Substitutions in a nanobody against a bacterial DUF6922 protein

The nanobody covers a mostly helical surface of a bacterial DUF6922 domain-containing protein, where leucines and aromatic rings lie among charged side chains. All structures and effects here come from a prediction model, and real binding may differ.

Target: MSAKLPLDLKRYFWDVDFKDLDLRTDAYFILKRIIDRGNTPALKWALSQYSADQIKELVLNSRDLSRKTANFWTKLFALDPKQVPCLVKPYSRIPFGVSPN

Starting nanobody: QVQLQESGGGLVQAGGSLRLSCATSTHISRNFIVAWFRQAPGKEREFVAVLFVINGSTDYANSVKNRFTISRDNAKNTVYLQMNSLKPEDTAVYYCAAVDLDDLDFDRDDYLNWGQGTQVTVSS

Predicted complex (target, then binder):
Amino acid sequence: MSAKLPLDLKRYFWDVDFKDLDLRTDAYFILKRIIDRGNTPALKWALSQYSADQIKELVLNSRDLSRKTANFWTKLFALDPKQVPCLVKPYSRIPFGVSPN
Amino acid sequence: QVQLQESGGGLVQAGGSLRLSCATSTHISRNFIVAWFRQAPGKEREFVAVLFVINGSTDYANSVKNRFTISRDNAKNTVYLQMNSLKPEDTAVYYCAAVDLDDLDFDRDDYLNWGQGTQVTVSS
């Protein structure tokens, strides 16, 4: 059993040495990157690898998710948006449903 | 777009049990996330339980943990919420909702497909 990521995910990890990533010790970093930037196959891989509770904890604690990613998971778990760091002020003045970028 | 229909609500005494059903219009593929929510009068809708079909992972609101269980029966295209040790504070309209990961678009604001709801009333 390999503790390494599938090679087709390498493109999401430009800022580290991909071969050094460990599924267990780097779980928070891997999950955060994939749910925020991954395509549909990458997202399915992450959800097959990690639990619903890990995603909930990530959303409640991360300051480094896009607002659209944070908003989706906040609605799914019915979290209080005031408890989700990426949704707390200041966030974009762009109207709701419009990407800030 | 999957259509959802809840059933199984009703009146029950405190300490009792009910099983809610959420019938889906399509097969429940591994790409589905299915969740239960509830809304009591005058309160905001709250999370109850979620099932990630892809890996079987579940999560629950603290208020229902160890009393409620989410499960599925693929042969019947149905997701269940087994509710045990019911309390008057569990009184609410219960909704099932689902998203298909293959249809997910984070640029949209209406990701969840909602059922119509079923009333659960717990008397003391």

Numbering is sequential along each chain, without an antibody scheme. Each mutant is built on and compared with the template, the best design so far. Substituted residues are always the nanobody's, and the residues they contact are the target's.

1. Problem: S57 hydrogen-bonds to the A52 backbone, D109 pairs with K75, and Y111 bonds to N71 and lies against F72. What do S57P, D109Y and Y111I do? Solution: The mutant ranks far worse. I111 keeps F72, but the salt bridge and both original hydrogen bonds disappear. Proline lacks a backbone NH and may distort CDR2.

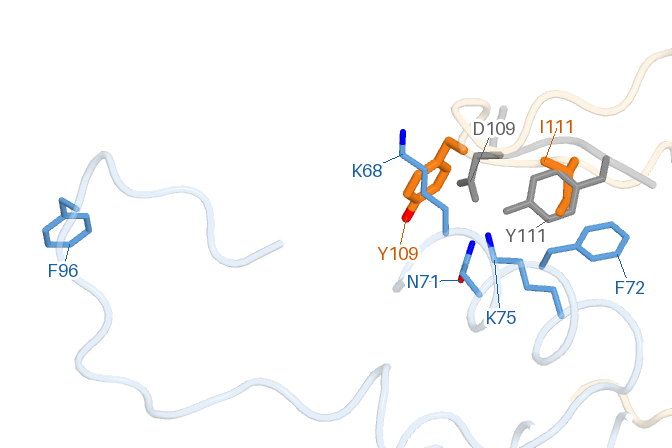
D109Y and Y111I near target N71, F72 and K75, with old side chains gray, new ones orange and target residues blue. In every panel, a dashed line is a polar contact in that particular model; the text goes by what most predictions agree on, which may be fewer bonds.

2. Problem: N55 bonds to the L47 and Y50 backbones, L101 touches K44 and L47, and D102 pairs with K44. How do N55I, L101T and D102N fare? Solution: The calculation strongly disfavors them. I55 cannot make side-chain hydrogen bonds, T101 only grazes T40, and N102 has no stable partner. Losing several holds around K44 and L47 probably adds up.

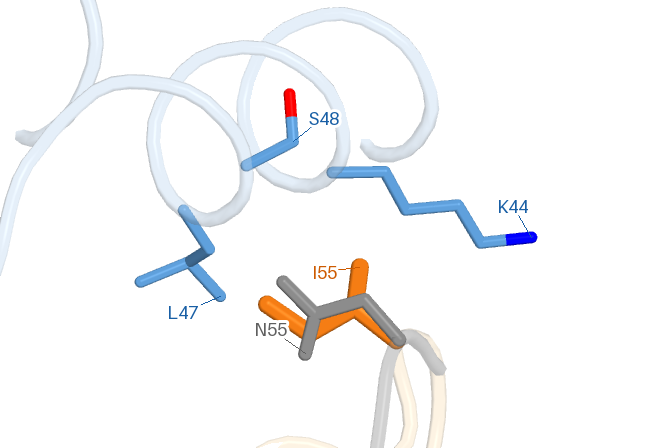
N55I beside target K44, L47 and S48.

3. Problem: In CDR3, D107 and D109 pair with K68 and K75, while Y111 contacts N71 and F72. What follows from D107G, D109A and Y111M? Solution: This mutant ranks better and becomes the template. Both salt bridges go, but A109 makes a backbone hydrogen bond to K75 and M111 retains F72. The nanobody's F106 gains W73 and its L112 gains L76, so added nonpolar packing may outweigh the lost charge pairs.

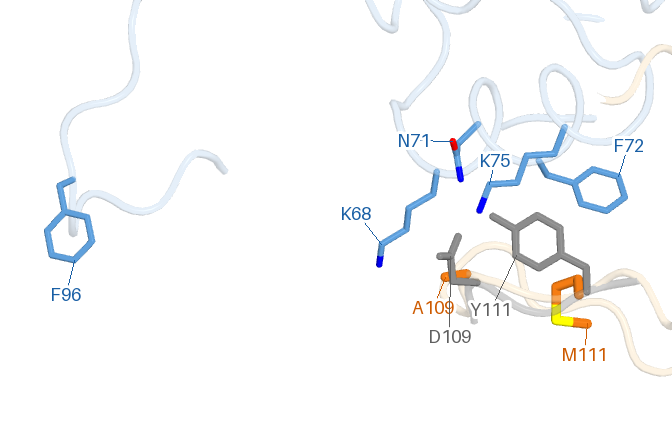
Y111M and D109A near target N71, F72 and K75.

4. Problem: N55 bonds to target backbone, D102 pairs with K44, and F106 rests on K68, T69, F72 and W73. What about N55I, D102K and F106D? Solution: The ranking is essentially unchanged, and the template stays. The nanobody shifts, with I55 against K44, L47 and S48, while K102 and D106 lack stable partners. The contacts do not explain why these losses are tolerated.

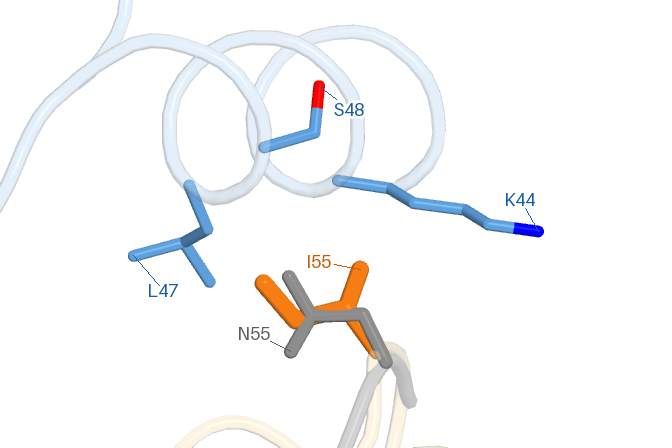
N55I with target K44, L47 and S48.

5. Problem: N55 bonds to the L47 and Y50 backbones, T58 grazes A52, and L101 meets K44 and L47. How do N55F, T58M and L101M compare? Solution: They are expected to reduce affinity sharply. M101 adds L43 and M58 is unengaged. F55 loses the hydrogen bonds, and its bulk may unsettle neighboring F52 and I54, which each lose a partner.

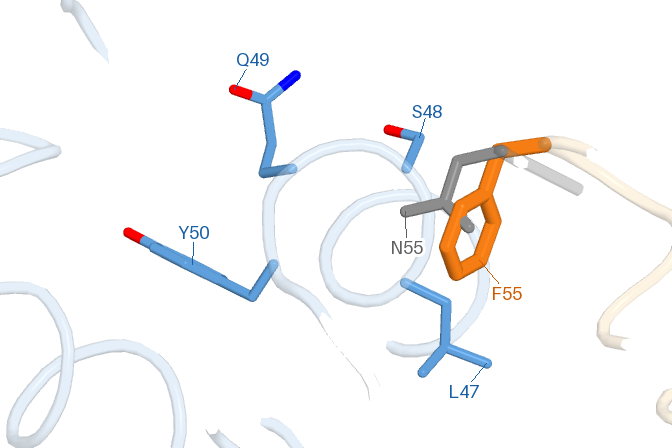
N55F near target L47, S48 and Y50.

6. Problem: I54 lies on K44, L47 and S48, L101 on K44 and L47, and A109 bonds through backbone to K75. What comes of I54Y, L101F and A109D? Solution: The result ranks much worse. D109 keeps its bond and F101 adds T40, but Y54 loses S48. Two rings may crowd the area around L47.

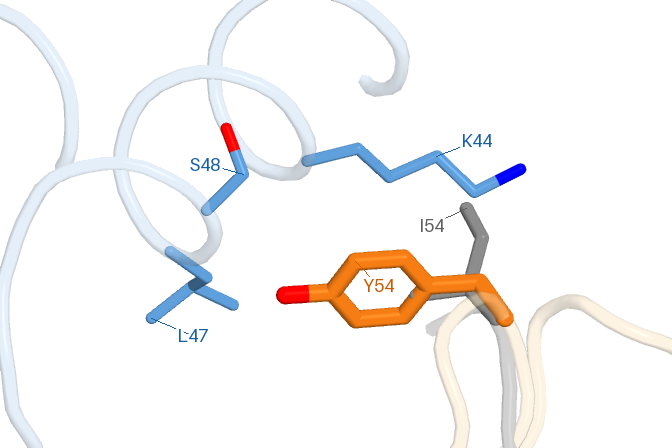
I54Y beside target K44, L47 and S48.

7. Problem: S57 bonds to A52, L104 touches F72, and F106 spans K68, T69, F72 and W73. What is the effect of S57M, L104W and F106Y? Solution: Binding is predicted to diminish greatly. M57 loses the hydrogen bond. W104 spreads over L43, F72 and W73, possibly displacing Y106, which has no lasting contact.

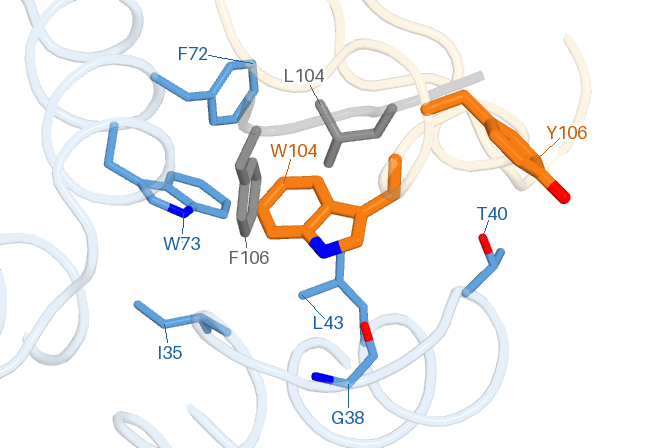
F106Y and L104W near target L43, F72 and W73.

8. Problem: N31 in CDR1 bonds to K44, F106 rests on F72 and its neighbors, and G107 grazes K68. Where do N31F, F106L and G107D lead? Solution: They are heavily disfavored by the calculation, which cannot place the nanobody reliably. Removing a hydrogen bond and an aromatic contact together may be responsible.

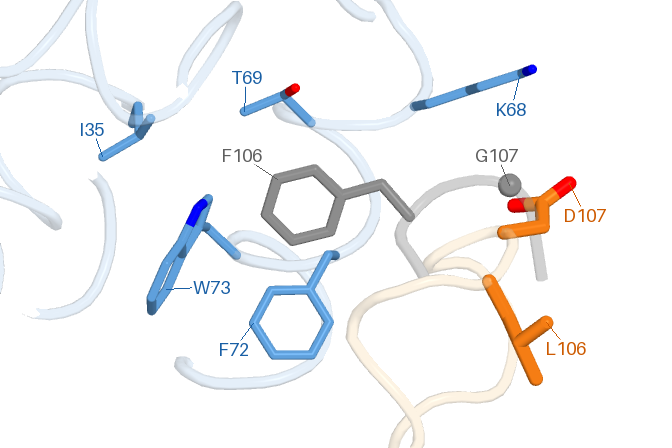
F106L and G107D near target K68, F72 and W73.

9. Problem: F52 sits among L47, A52, I55 and W73, G107 skims K68, and L112 touches L76. How do F52W, G107R and L112S perform? Solution: Their mutant ranks far below the template. R107 bonds to the I35 and G38 backbones, but W52 loses W73 and S112 leaves L76. New polar bonds apparently do not repay the lost packing.

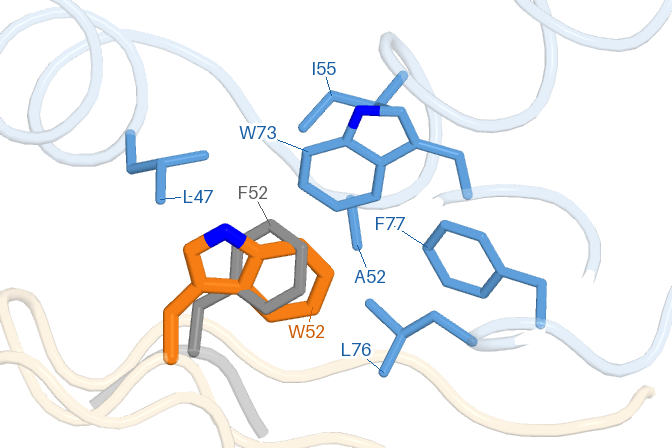
F52W among target L47, A52, I55 and W73.

10. Problem: In CDR2, F52 meets L47 and W73, S57 bonds to A52, and D59 pairs with K56 close to like-charged D53. What happens with F52L, S57L and D59L? Solution: A large drop in affinity is expected, and no dependable pose emerges. Leucines can replace neither the ring's breadth nor the polar bonds, which may explain it.

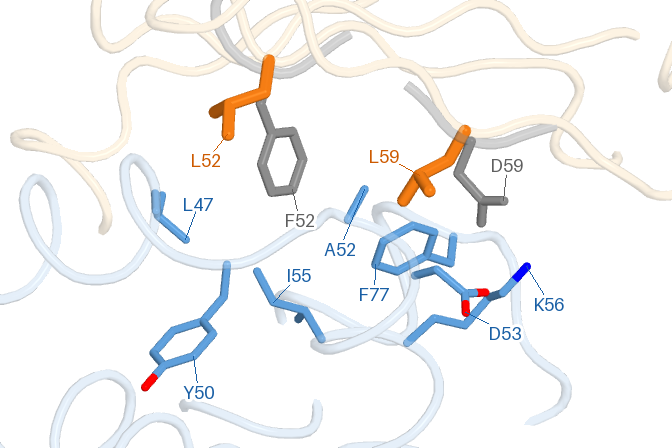
F52L and D59L near target L47, D53 and K56.

11. Problem: F52 and F106 both touch W73, and G107 brushes K68. What do F52Y, F106R and G107D bring? Solution: The mutant ranks much worse. Y52 keeps the same partners and D107 restores the K68 salt bridge. R106 trades its packing for bonds to the I35 and G38 backbones, a plausible cost, as is burying the hydroxyl of Y52.

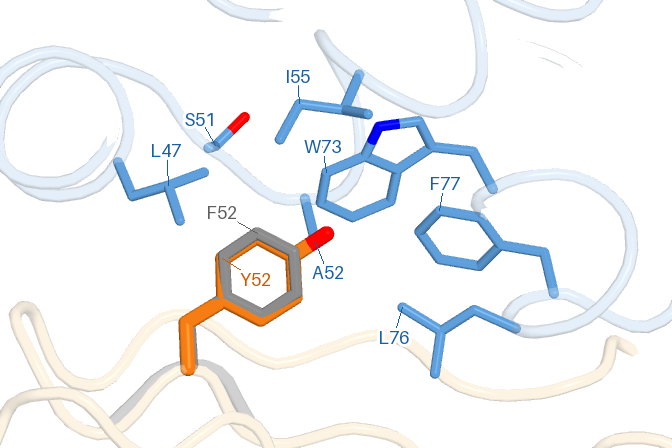
F52Y among target L47, I55 and W73.

12. Problem: I33 contacts W73 and L76, I54 covers K44, L47 and S48, and V99 grazes F72. How are I33L, I54Y and V99M judged? Solution: The calculation strongly disfavors them and leaves the pose uncertain. All three β-branched residues are replaced, so altered loop shape is a possible cause.

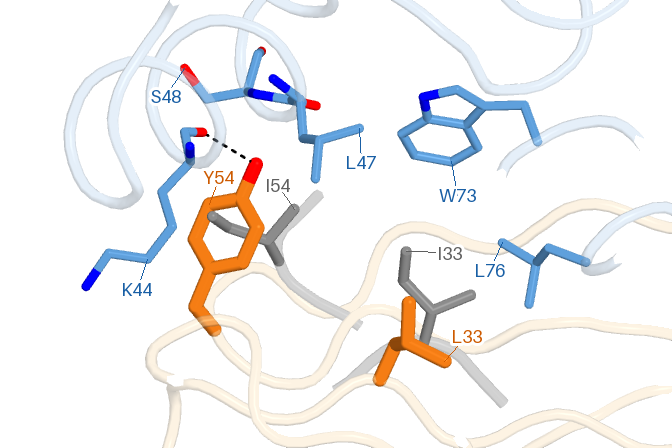
I54Y and I33L near target L47, W73 and L76.

13. Problem: N31, I54 and L101 all touch K44, and the latter two also touch L47. What results from N31G, I54L and L101P? Solution: This combination ranks worse. G31 loses the hydrogen bond, and L54 and P101 both leave L47, suggesting a looser fit on this helix.

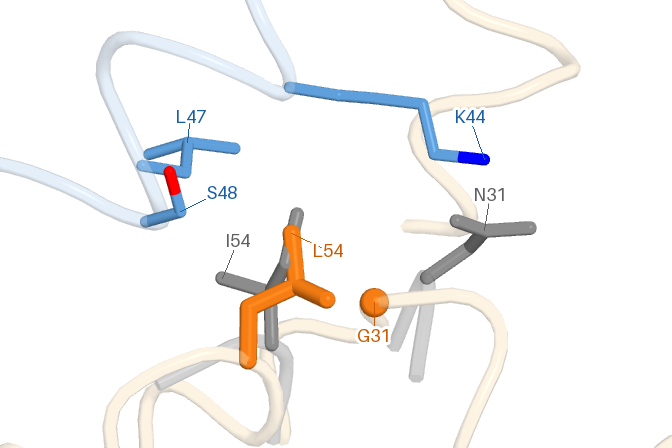
I54L and N31G near target K44, L47 and S48.

14. Problem: N31 bonds to K44, D102 pairs with it, and D59 lies by both D53 and K56. What do N31D, D59S and D102N change? Solution: They are predicted to boost binding, and this mutant becomes the template. D31 takes over the K44 salt bridge while N102 hydrogen-bonds to that lysine. S59 bonds to both D53 and K56, probably relieving repulsion, though no substitution is tested alone.

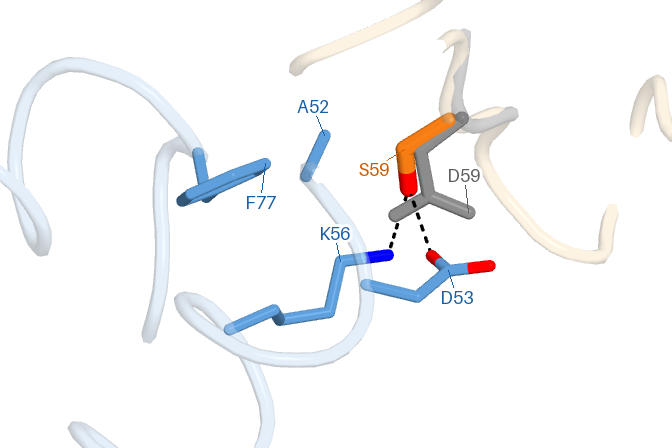
D59S beside target D53 and K56.

15. Problem: D31 pairs with K44, S59 bonds to D53 and K56, and F106 covers F72 and W73. How do D31F, S59D and F106L rank? Solution: They fall far behind the template. The nanobody shifts, F31 and L106 lose their partners, and D59 again lies near D53. Lost contacts and renewed repulsion may both contribute.

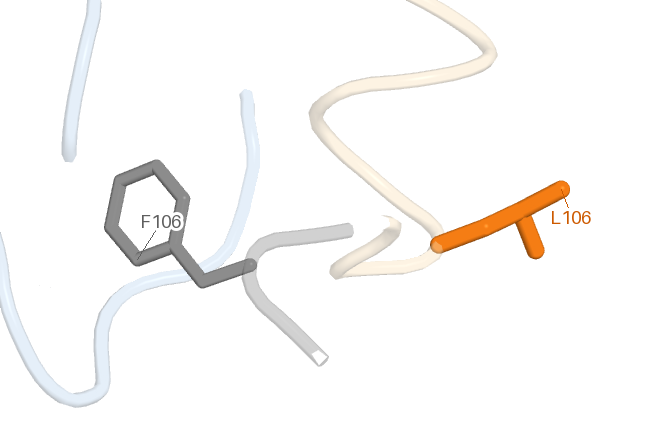
F106L in close-up, with no target residue drawn.

16. Problem: F52, I54 and L101 share L47. What is the outcome of F52Y, I54V and L101F? Solution: Affinity is expected to fall steeply, with no trustworthy pose. Reshaping three side chains around one leucine may spoil their joint fit.

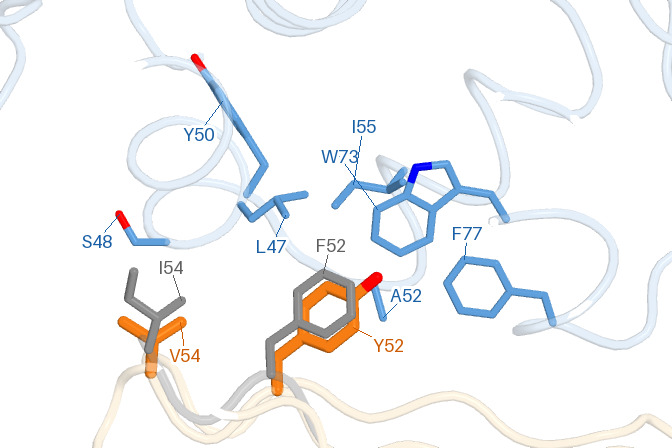
F52Y and I54V near target L47, S48 and W73.

17. Problem: I54 lies on K44, L47 and S48, S59 links D53 and K56, and F106 rests on F72 and W73. What of I54S, S59D and F106R? Solution: The mutant ranks far worse. S54 bonds to the L47 backbone, R106 finds no stable partner, and D59 approaches D53. Lost nonpolar cover and charge repulsion are likely costs.

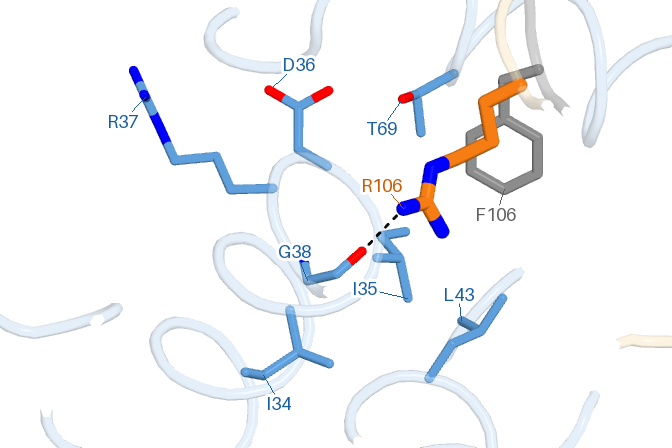
F106R near target I35, G38 and T69.

18. Problem: F52 meets L47, A52, I55 and W73, T58 skims A52 and D53, and L104 touches F72. How do F52M, T58L and L104V do? Solution: The calculation disfavors them. M52 keeps all four partners, though perhaps less snugly than a ring, and L58 only grazes D53. V104 seems too short to reach F72.

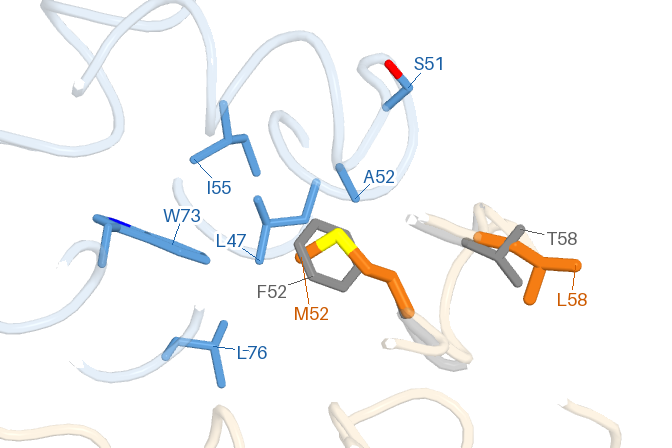
F52M and T58L near target L47, A52 and W73.

19. Problem: D31 pairs with K44, F52 sits by L47, I55 and W73, and V99 brushes F72. What follows from D31Q, F52L and V99G? Solution: Binding is predicted to diminish markedly. Q31 and G99 hold no steady contact, and L52 touches only S51 and A52. The lost salt bridge and thinner packing probably both matter.

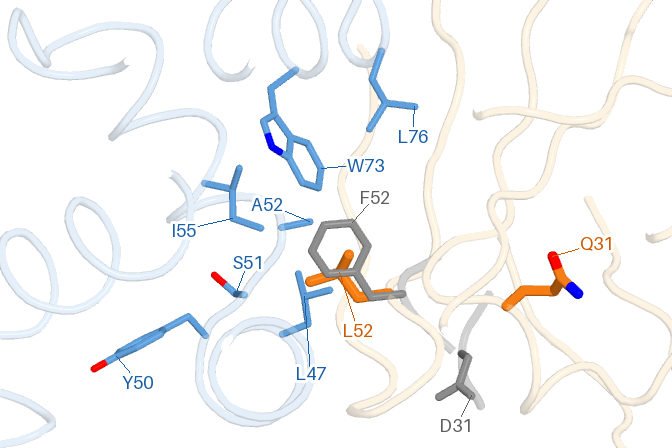
F52L and D31Q near target L47, A52 and W73.

The best design is mutant 14, which combines D107G, D109A and Y111M with N31D, D59S and D102N. It ranks better than the start, and its modelled interface is confident.

Final nanobody: QVQLQESGGGLVQAGGSLRLSCATSTHISRDFIVAWFRQAPGKEREFVAVLFVINGSTSYANSVKNRFTISRDNAKNTVYLQMNSLKPEDTAVYYCAAVDLNDLDFGRADMLNWGQGTQVTVSS

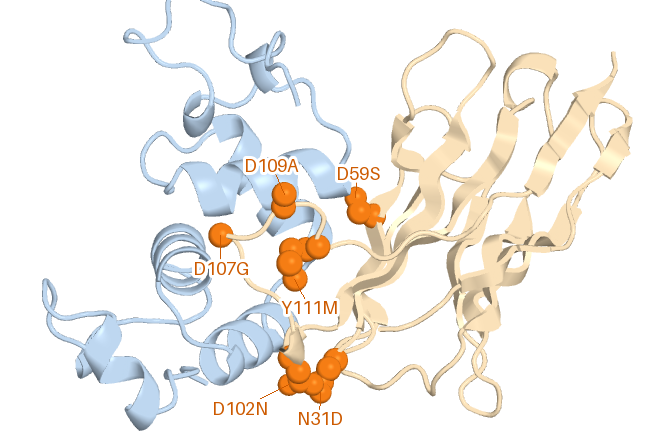
The final complex, with the target pale blue, the nanobody pale orange and side chains that differ from the start as orange spheres.

The predictions favor nonpolar cover of the target's L47, F72, W73 and L76. Nanobody F52 sits centrally, I54 and L101 flank L47, and I33 and L112 meet L76. L104, F106 and M111 gather on F72, while framework F37 and F47 reach A78. Around this core, the favored design offers the target's K44 an acid at position 31 and an amide at 102. It uses N55 and S57 to bond to target backbone, and a small neutral S59 between D53 and K56. Salt bridges to K68 and K75 appear dispensable.

The calculation argues against replacing F52 or S57, reshaping I54 or L101, and returning an acid to position 59. Replacing F106 is tolerated only in one mutant with a shifted pose. Because substitutions always come in groups, each preference for a single position remains an inference.